Reshaping a nanobody against a RelE/StbE toxin

The target is a bacterial type II toxin-antitoxin mRNA interferase toxin of the RelE/StbE family.

Target sequence: MIVSFQHRGLEEYFKTGSKRGIQPQHANKLSRVLSVLDQATTIEPILRIPGYRAHELVGDRKGFWSVRITGNWRVIFRFVGEDVELVDYLDYH

Starting nanobody, numbered sequentially along the chain: QVQLQESGGGLVQAGGSLRLSCTTSGFTFKGYRLSWFRQAPGEEREFVGAIMLSDRSKYYADSVKGRFTISRDNAKNTFYLQMNSLKTEDTAVYYCAATPFFGGPGEDPDYWGQGTQVTVSS

Structure prediction before any mutation:
């Protein structure tokens, strides 16, 4: 399950369905990605989803994974056991 | 046209317990985010808690953590709010909601109940 977020707007969207803190055009993709993360126990099924372009981050974010939303927008997260933590939603360049 | 129906509201003494139920005949709750909200007079509606697709994936407002529990019975197409150790500040109209997890174009709307009053007396 998702046990924590770093992004308050994404957390609100996940818990309540409110789009106030996210880009409205991302809502459908974010809902799908969050549903996958909430049900995931390992990274392996996520790596097999072609449109996600899932990969491990390097440097200060080593141990974090990235999933593509659209353009430069990403959801990043880390596993803690069979749970997902520190879910964030940000614009990469 | 399809609405959710809350039941189980009423008057209860502080420290007491109450169980709210939410149901519908119009669709199955399986595959929905199921939520409880509340609104006290003159206040904004506040999030109480939600249960996601997995029954272990539950989230609560800090003000109710450890006192309230959401559960789901897919066989009865019903979900519940068990409220324990009730306080006077829990007095509000309680609303249930069902939101599809996949909100694609032309998707099903959010569904809401009409509310049930919970009054906690000292």
């Amino acid at each position: 399950m998702i046990v924590s977020f770093q992004h308050r707007g994404l957390e609100e969207y996940f818990k309540t369905g409110s789009k106030r803190g996210i880009q409205p055009q991302h809502a459908n993709k974010l809902s799908r990605v969050l549903s996958v993360l909430d049900q995931a126990t390992t990274i392996e099924p996520i790596l097999r989803i072609p449109g996600y372009r899932a990969h491990e981050l390097v440097g200060d974010r080593k141990g974090f994974w990235s999933v593509r939303i659209t353009g430069n927008w990403r959801v990043i997260f880390r596993f803690v056991g069979e749970d997902v933590e520190l879910v964030d939603y940000l614009d990469y360049h | 046209q399809v609405q959710l129906q809350e039941s189980g509201g009423g008057l209860v003494q502080a420290g007491g317990s109450l169980r709210l139920s939410c149901t519908t005949s119009g669709f199955t709750f399986k595959g929905y985010r199921l939520s409880w909200f509340r609104q006290a007079p003159g206040e904004e509606r506040e999030f109480v808690g939600a249960i996601m697709l997995s029954d272990r994936s539950k989230y609560y407002a800090d003000s109710v953590k450890g006192r309230f529990t959401i559960s789901r019975d897919n066989a009865k197409n019903t979900f519940y709010l068990q409220m324990n150790s009730l306080k006077t500040e829990d007095t509000a109209v309680y609303y249930c909601a069902a939101t599809p997890f996949f909100g694609g174009p032309g998707e099903d709307p959010d569904y809401w109940g009409q509310g049930t009053q919970v009054t906690v007396s000292s």

All structures and binding effects here are computed predictions, not measurements.

What happens on changing the binder's tyrosine 59 to proline and glycine 103 to arginine? Tyr59, in CDR2, rests against target Met1, Ile2, Phe14 and Lys15 and hydrogen-bonds to Asp38 and the Ile2 backbone. Gly103, in CDR3, grazes target Asn28 and Ser31.

Prediction: The mutant comes out far behind the start, which remains the current lead. No reliable complex emerges, plausibly because proline lacks tyrosine's aromatic ring and hydroxyl, though Arg103 may contribute.

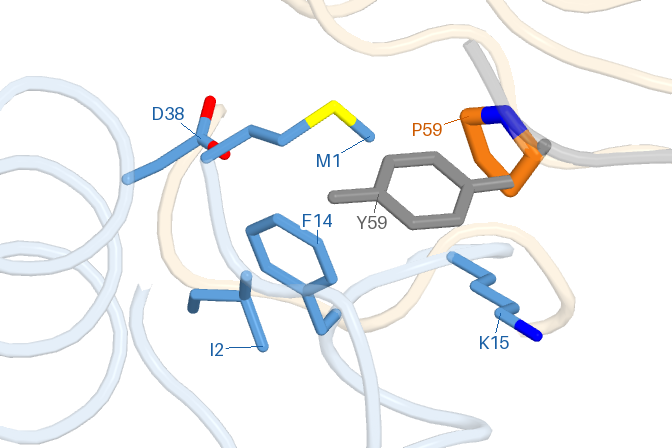
Tyrosine 59 to proline on the earlier pose, with the old side chain gray, the new orange, and target Met1, Ile2, Phe14, Lys15 and Asp38 blue. The close-ups each come from a single predicted structure, whose polar contacts are dashed; the description keeps to bonds found in a majority of the models.

What about glycine 31 to aspartate, phenylalanine 101 to leucine and glycine 103 to proline? Binder Gly31 has no lasting contact and Gly103 only glancing ones. Phe101 lies against target Phe14 and Ser35, its backbone bonding to Ser31.

Prediction: This combination is computed to be strongly favorable and becomes the current lead. Leu101 makes backbone hydrogen bonds to target Ser31 and Ser35, while Pro103 nestles against target Asn28, Ser31 and Arg32, its backbone bonding to Arg32. Binder Asp31 stays uninvolved, Gly106 gains a bond to target Asn28, and Tyr59 loses its bond to target Ile2. Proline may stiffen CDR3 in a shape that suits the target helix, but its effect is not isolated.

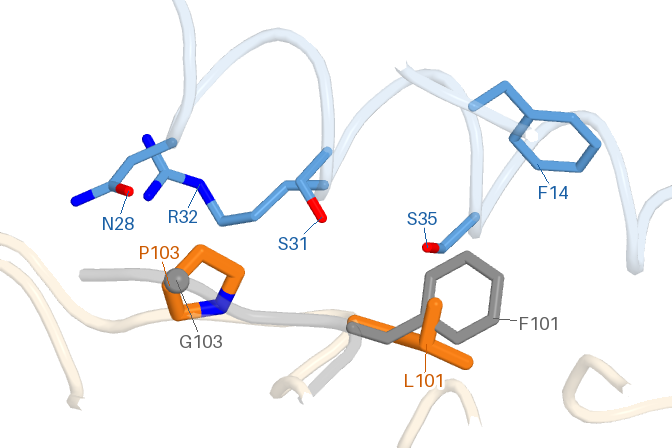
Phenylalanine 101 to leucine and glycine 103 to proline, with target Phe14, Asn28, Ser31, Arg32 and Ser35.

How do methionine 52 to glycine, leucine 53 to glycine, aspartate 55 to glutamate and glycine 104 to proline fare? Met52 touches target Phe14 and Lys15, Leu53 meets target Gln39, and Gly104 skims target Asn28. Asp55 has no regular partner.

Prediction: They come out far behind, without a dependable binding position. The glycines may cost CDR2 packing, and proline may strain CDR3.

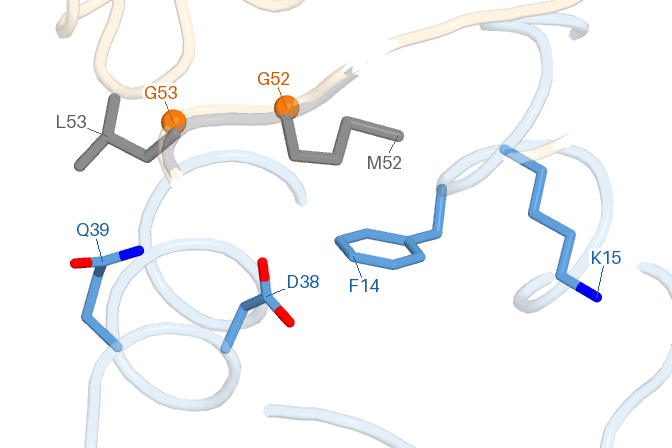
Methionine 52 and leucine 53 to glycine on the earlier pose, with target Phe14, Lys15 and Gln39.

What follows from arginine 33 to tryptophan, methionine 52 to arginine and glutamate 107 to asparagine? Arg33, in CDR1, brushes target Tyr13 through Gly17, where Met52 also sits. Glu107 grazes target Asn28.

Prediction: The set is computed to be highly unfavorable, leaving placement uncertain. Added bulk and a relocated charge may fit poorly around target Phe14.

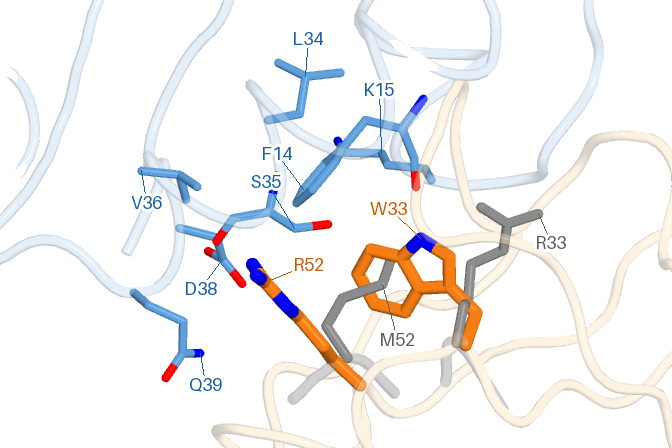
Methionine 52 to arginine and arginine 33 to tryptophan on the earlier pose, with target Phe14, Lys15 and Asp38.

What of arginine 56 to tyrosine and leucine 101 to serine? Arg56 leans on target Met1, and the Leu101 backbone bonds to target Ser31 and Ser35.

Prediction: The pair lands far behind, with no convincing complex. Serine could make the same backbone bonds, so altered loop shape or the loss of Arg56 may be responsible.

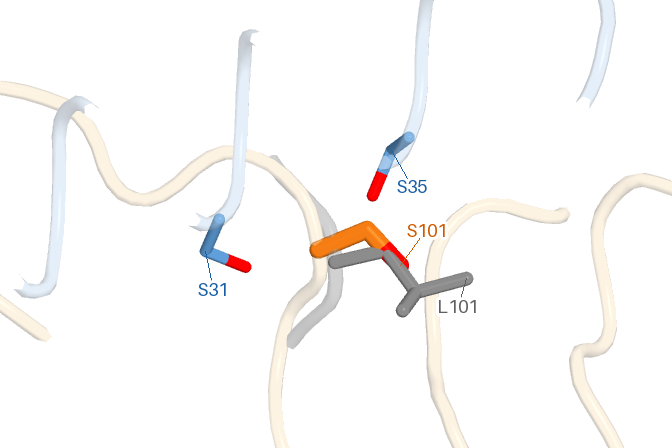
Leucine 101 to serine on the earlier pose, with target Ser31 and Ser35.

How about leucine 53 to glycine and threonine 99 to arginine? Leu53 touches target Gln39, while Thr99, in CDR3, has no stable contact.

Prediction: This mutant comes out ahead and becomes the current lead. Gly53 gives up its contact, but Arg99 hydrogen-bonds to the target's Gly17 backbone. Binder Phe102 now covers target Gln39, and Glu107 replaces Gly106 in bonding to target Asn28. Arginine's reach may help, as may the room left by leucine.

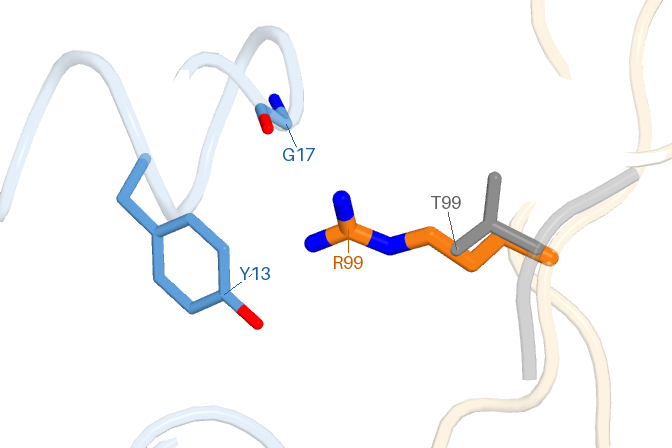
Threonine 99 to arginine, with target Tyr13 and Gly17.

What comes of phenylalanine 29 to leucine, lysine 30 to serine, glycine 104 to glutamate and proline 109 to lysine? Only Gly104 steadily engages the target, through a backbone bond to Asn28.

Prediction: The substitutions are computed to be favorable, and all join the current lead. Glu104 keeps that bond, and the others remain unengaged. Binder Phe37 gains packing against target Thr16, and Phe102 against target Val36, suggesting an indirect improvement in fit.

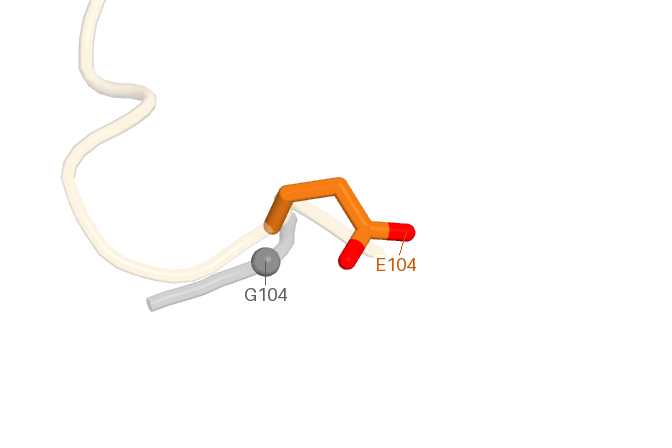
Glycine 104 to glutamate, with no target residue near enough to draw.

What about phenylalanine 102 to glutamate and glutamate 107 to glutamine? Phe102 spreads across target Arg32, Ser35, Val36 and Gln39, its backbone bonding to Arg32. The Glu107 backbone bonds to target Asn28.

Prediction: The mutant comes out behind. Glu102 and Glu104 both form salt bridges with target Arg32, but Glu102 packs against that residue alone, Gln107 disengages, and Leu101 loses its bond to target Ser35. Broad aromatic coverage may suit this helix better than charge pairing.

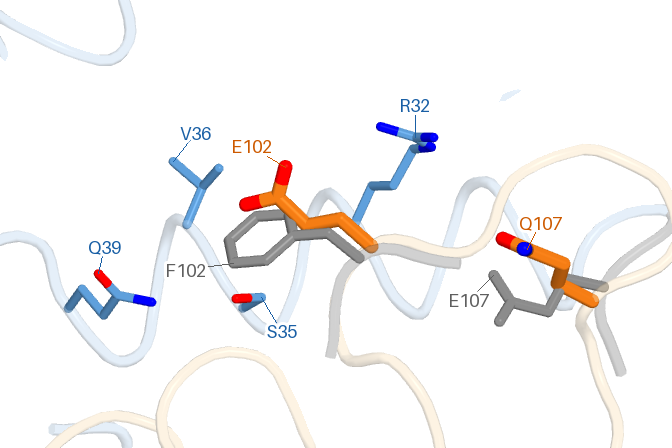
Phenylalanine 102 to glutamate and glutamate 107 to glutamine, with target Arg32, Ser35, Val36 and Gln39.

How do arginine 99 to threonine, leucine 101 to glutamine, proline 103 to leucine and proline 105 to histidine fare? Arg99 now lies near the target's similarly charged Lys19. Leu101 and Pro103 hold the target helix around Ser31, and Pro105 brushes target Asn28.

Prediction: They are computed to be very unfavorable, with no settled binding mode. Removing both prolines may loosen CDR3.

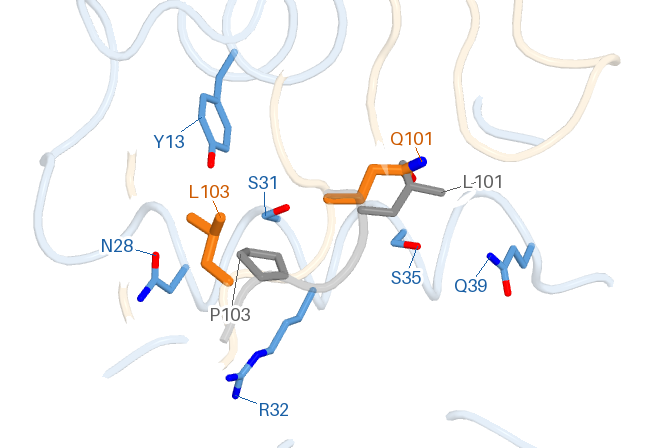
Leucine 101 to glutamine and proline 103 to leucine, with target Asn28, Ser31, Arg32 and Ser35.

What happens with methionine 52 to lysine and proline 100 to threonine? Met52 rests on target Phe14, and Pro100 just reaches target Ser31.

Prediction: The pair falls far behind and cannot be reliably placed. Lysine's charge may be unwelcome against the target's aromatic ring, though losing proline could also matter.

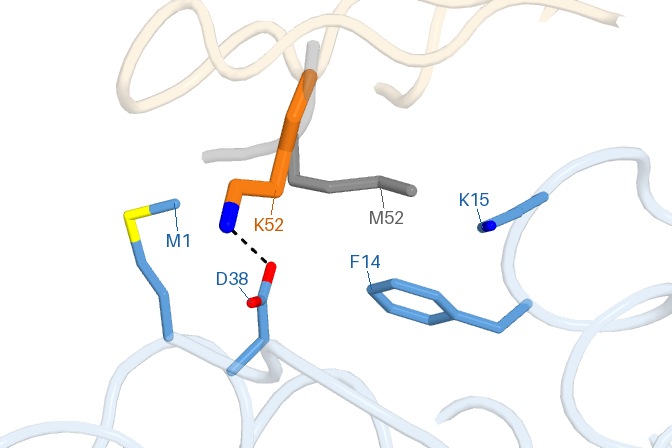
Methionine 52 to lysine, with target Met1, Phe14, Lys15 and Asp38.

What of arginine 99 to isoleucine, proline 103 to glycine, glutamate 104 to proline and aspartate 110 to methionine? Arg99 neighbors target Lys19, Pro103 and Glu104 both engage target Asn28, and Asp110 has no lasting contact.

Prediction: These are computed to be strongly unfavorable, yielding no trustworthy complex. Shifting the proline along may misalign the loop's backbone bonds.

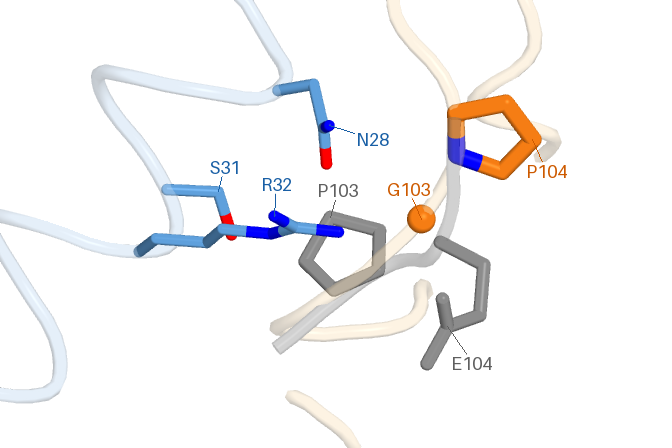
Proline 103 to glycine and glutamate 104 to proline, with target Asn28, Ser31 and Arg32.

How about arginine 99 to isoleucine, leucine 101 to phenylalanine and proline 103 to glycine? Arg99 sits by target Lys19, while the other two bond to target Ser31, Arg32 and Ser35.

Prediction: The mutant comes out far behind, its position unresolved. It reverses two substitutions from an earlier gain, which suggests that at least one matters, although Arg99 is lost too.

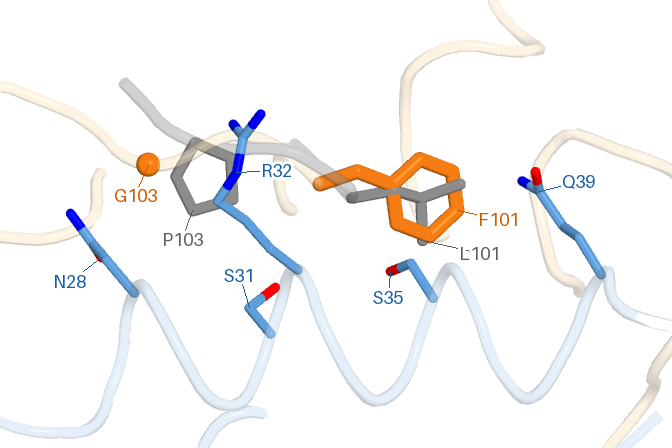
Leucine 101 to phenylalanine and proline 103 to glycine on the earlier pose, with target Ser31, Arg32 and Ser35.

What follows from tyrosine 59 to phenylalanine, phenylalanine 102 to tyrosine, proline 105 to leucine and aspartate 108 to tyrosine? Tyr59 bonds to target Asp38 and, once again, Ile2. Phe102 covers the helix around target Val36, Pro105 skims target Asn28, and Asp108 forms a salt bridge with target Lys19.

Prediction: The set is computed to be highly unfavorable, with no clear docking arrangement. Losing the Tyr59 hydroxyl and the salt bridge are plausible causes.

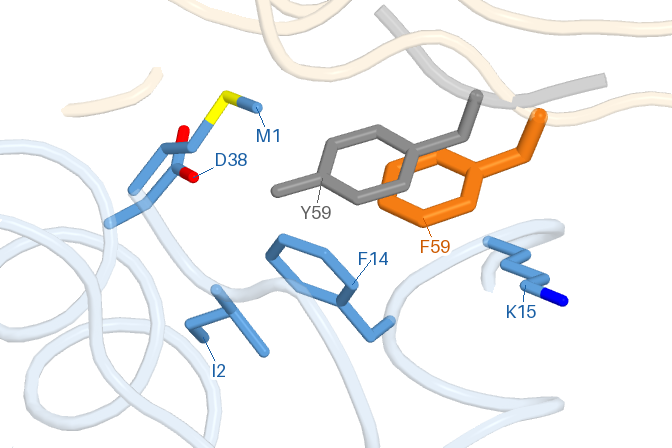
Tyrosine 59 to phenylalanine, with target Ile2, Phe14 and Asp38.

What comes of arginine 33 to tyrosine, methionine 52 to valine, proline 103 to alanine and glutamate 107 to lysine? Arg33 bonds to the target backbone at Tyr13 and Phe14, Met52 touches target Phe14, and Pro103 and Glu107 meet target Asn28.

Prediction: This mutant ends up far behind, lacking a credible complex. All three binding loops change, so the cause cannot be singled out.

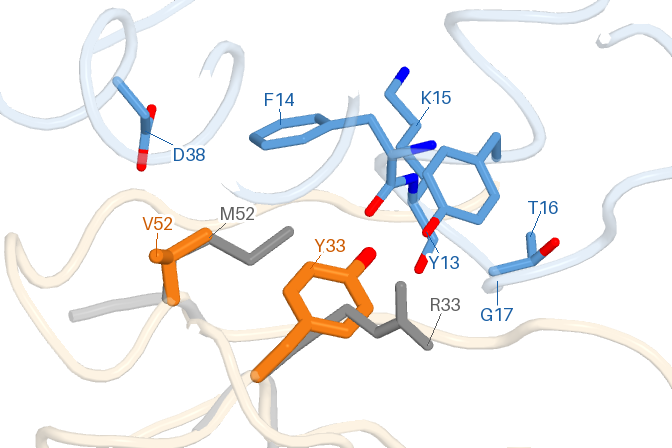
Arginine 33 to tyrosine and methionine 52 to valine on the earlier pose, with target Tyr13 through Gly17.

How do arginine 99 to isoleucine and glutamate 104 to serine fare? Arg99 is near target Lys19, and the Glu104 backbone bonds to target Asn28.

Prediction: They are computed to be very unfavorable. Ile99 only grazes target Thr16, Ser104 scarcely meets target Asn28, and Phe102 loses target Val36. Removing a like-charge pairing might have helped, so the contacts explain this only partly.

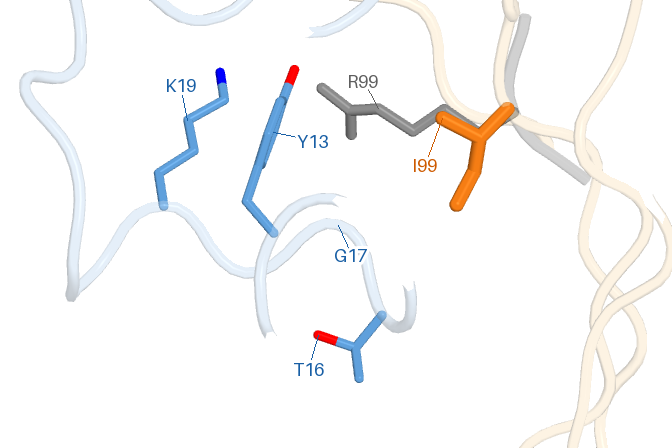
Arginine 99 to isoleucine, with target Tyr13, Thr16, Gly17 and Lys19.

What about arginine 99 to threonine and proline 103 to glycine? Arg99 adjoins target Lys19, while Pro103 contacts target Asn28, Ser31 and Arg32.

Prediction: Restoring these starting residues comes out far behind, with no dependable placement. One or both of the replaced residues probably help shape CDR3.

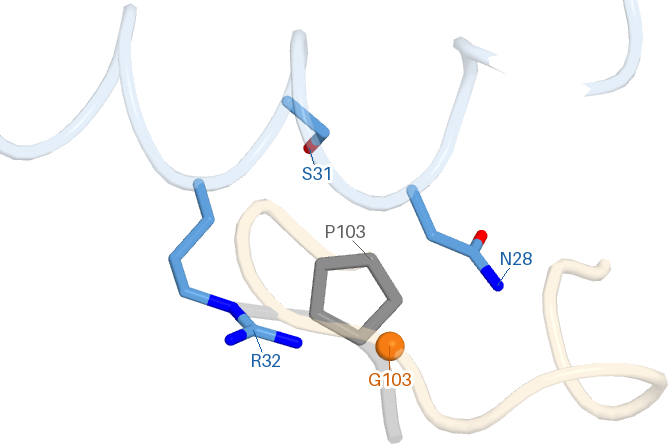
Proline 103 to glycine, with target Asn28, Ser31 and Arg32.

The best design is the current lead, far ahead of the start in the prediction and with a confidently modelled interface. It carries Leu29, Ser30, Asp31, Gly53, Arg99, Leu101, Pro103, Glu104 and Lys109.

Final sequence: QVQLQESGGGLVQAGGSLRLSCTTSGFTLSDYRLSWFRQAPGEEREFVGAIMGSDRSKYYADSVKGRFTISRDNAKNTFYLQMNSLKTEDTAVYYCAARPLFPEPGEDKDYWGQGTQVTVSS

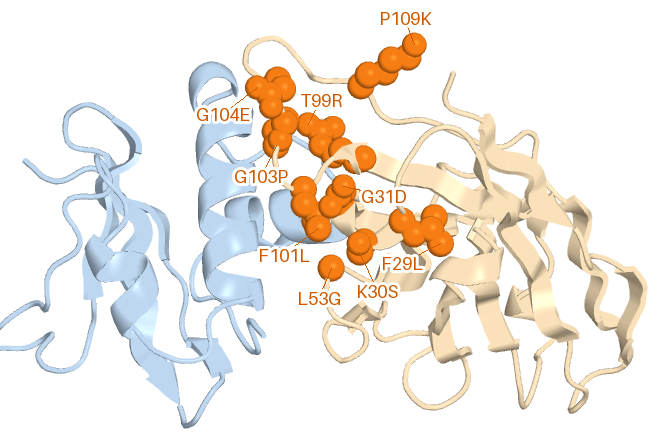
The final complex, with the target pale blue, the binder pale orange and side chains that differ from the start as orange spheres.

The predictions favor a binder that holds two patches. Around target Phe14 to Thr16, they favor nonpolar or aromatic packing from binder Phe37, Phe47, Met52 and Tyr59. Polar links surround this patch: Arg33 to the target backbone, Ser57 and Tyr59 to target Asp38, and salt bridges from Arg56 to target Asp83 and Asp108 to target Lys19.

Along the target helix from Asn28 to Gln39, they favor a CDR3 with aliphatic Leu101, aromatic Phe102 and rigid Pro103, whose backbones bond to the target, as do those of Glu104 and Glu107. They also favor retaining the long, charged Arg99, despite nearby target Lys19. They disfavor small or charged residues at binder position 52, replacing Arg33, Tyr59 or Pro103, and trading the Phe102 ring for a salt bridge. Every mutant combines substitutions, so each single-position preference remains an inference.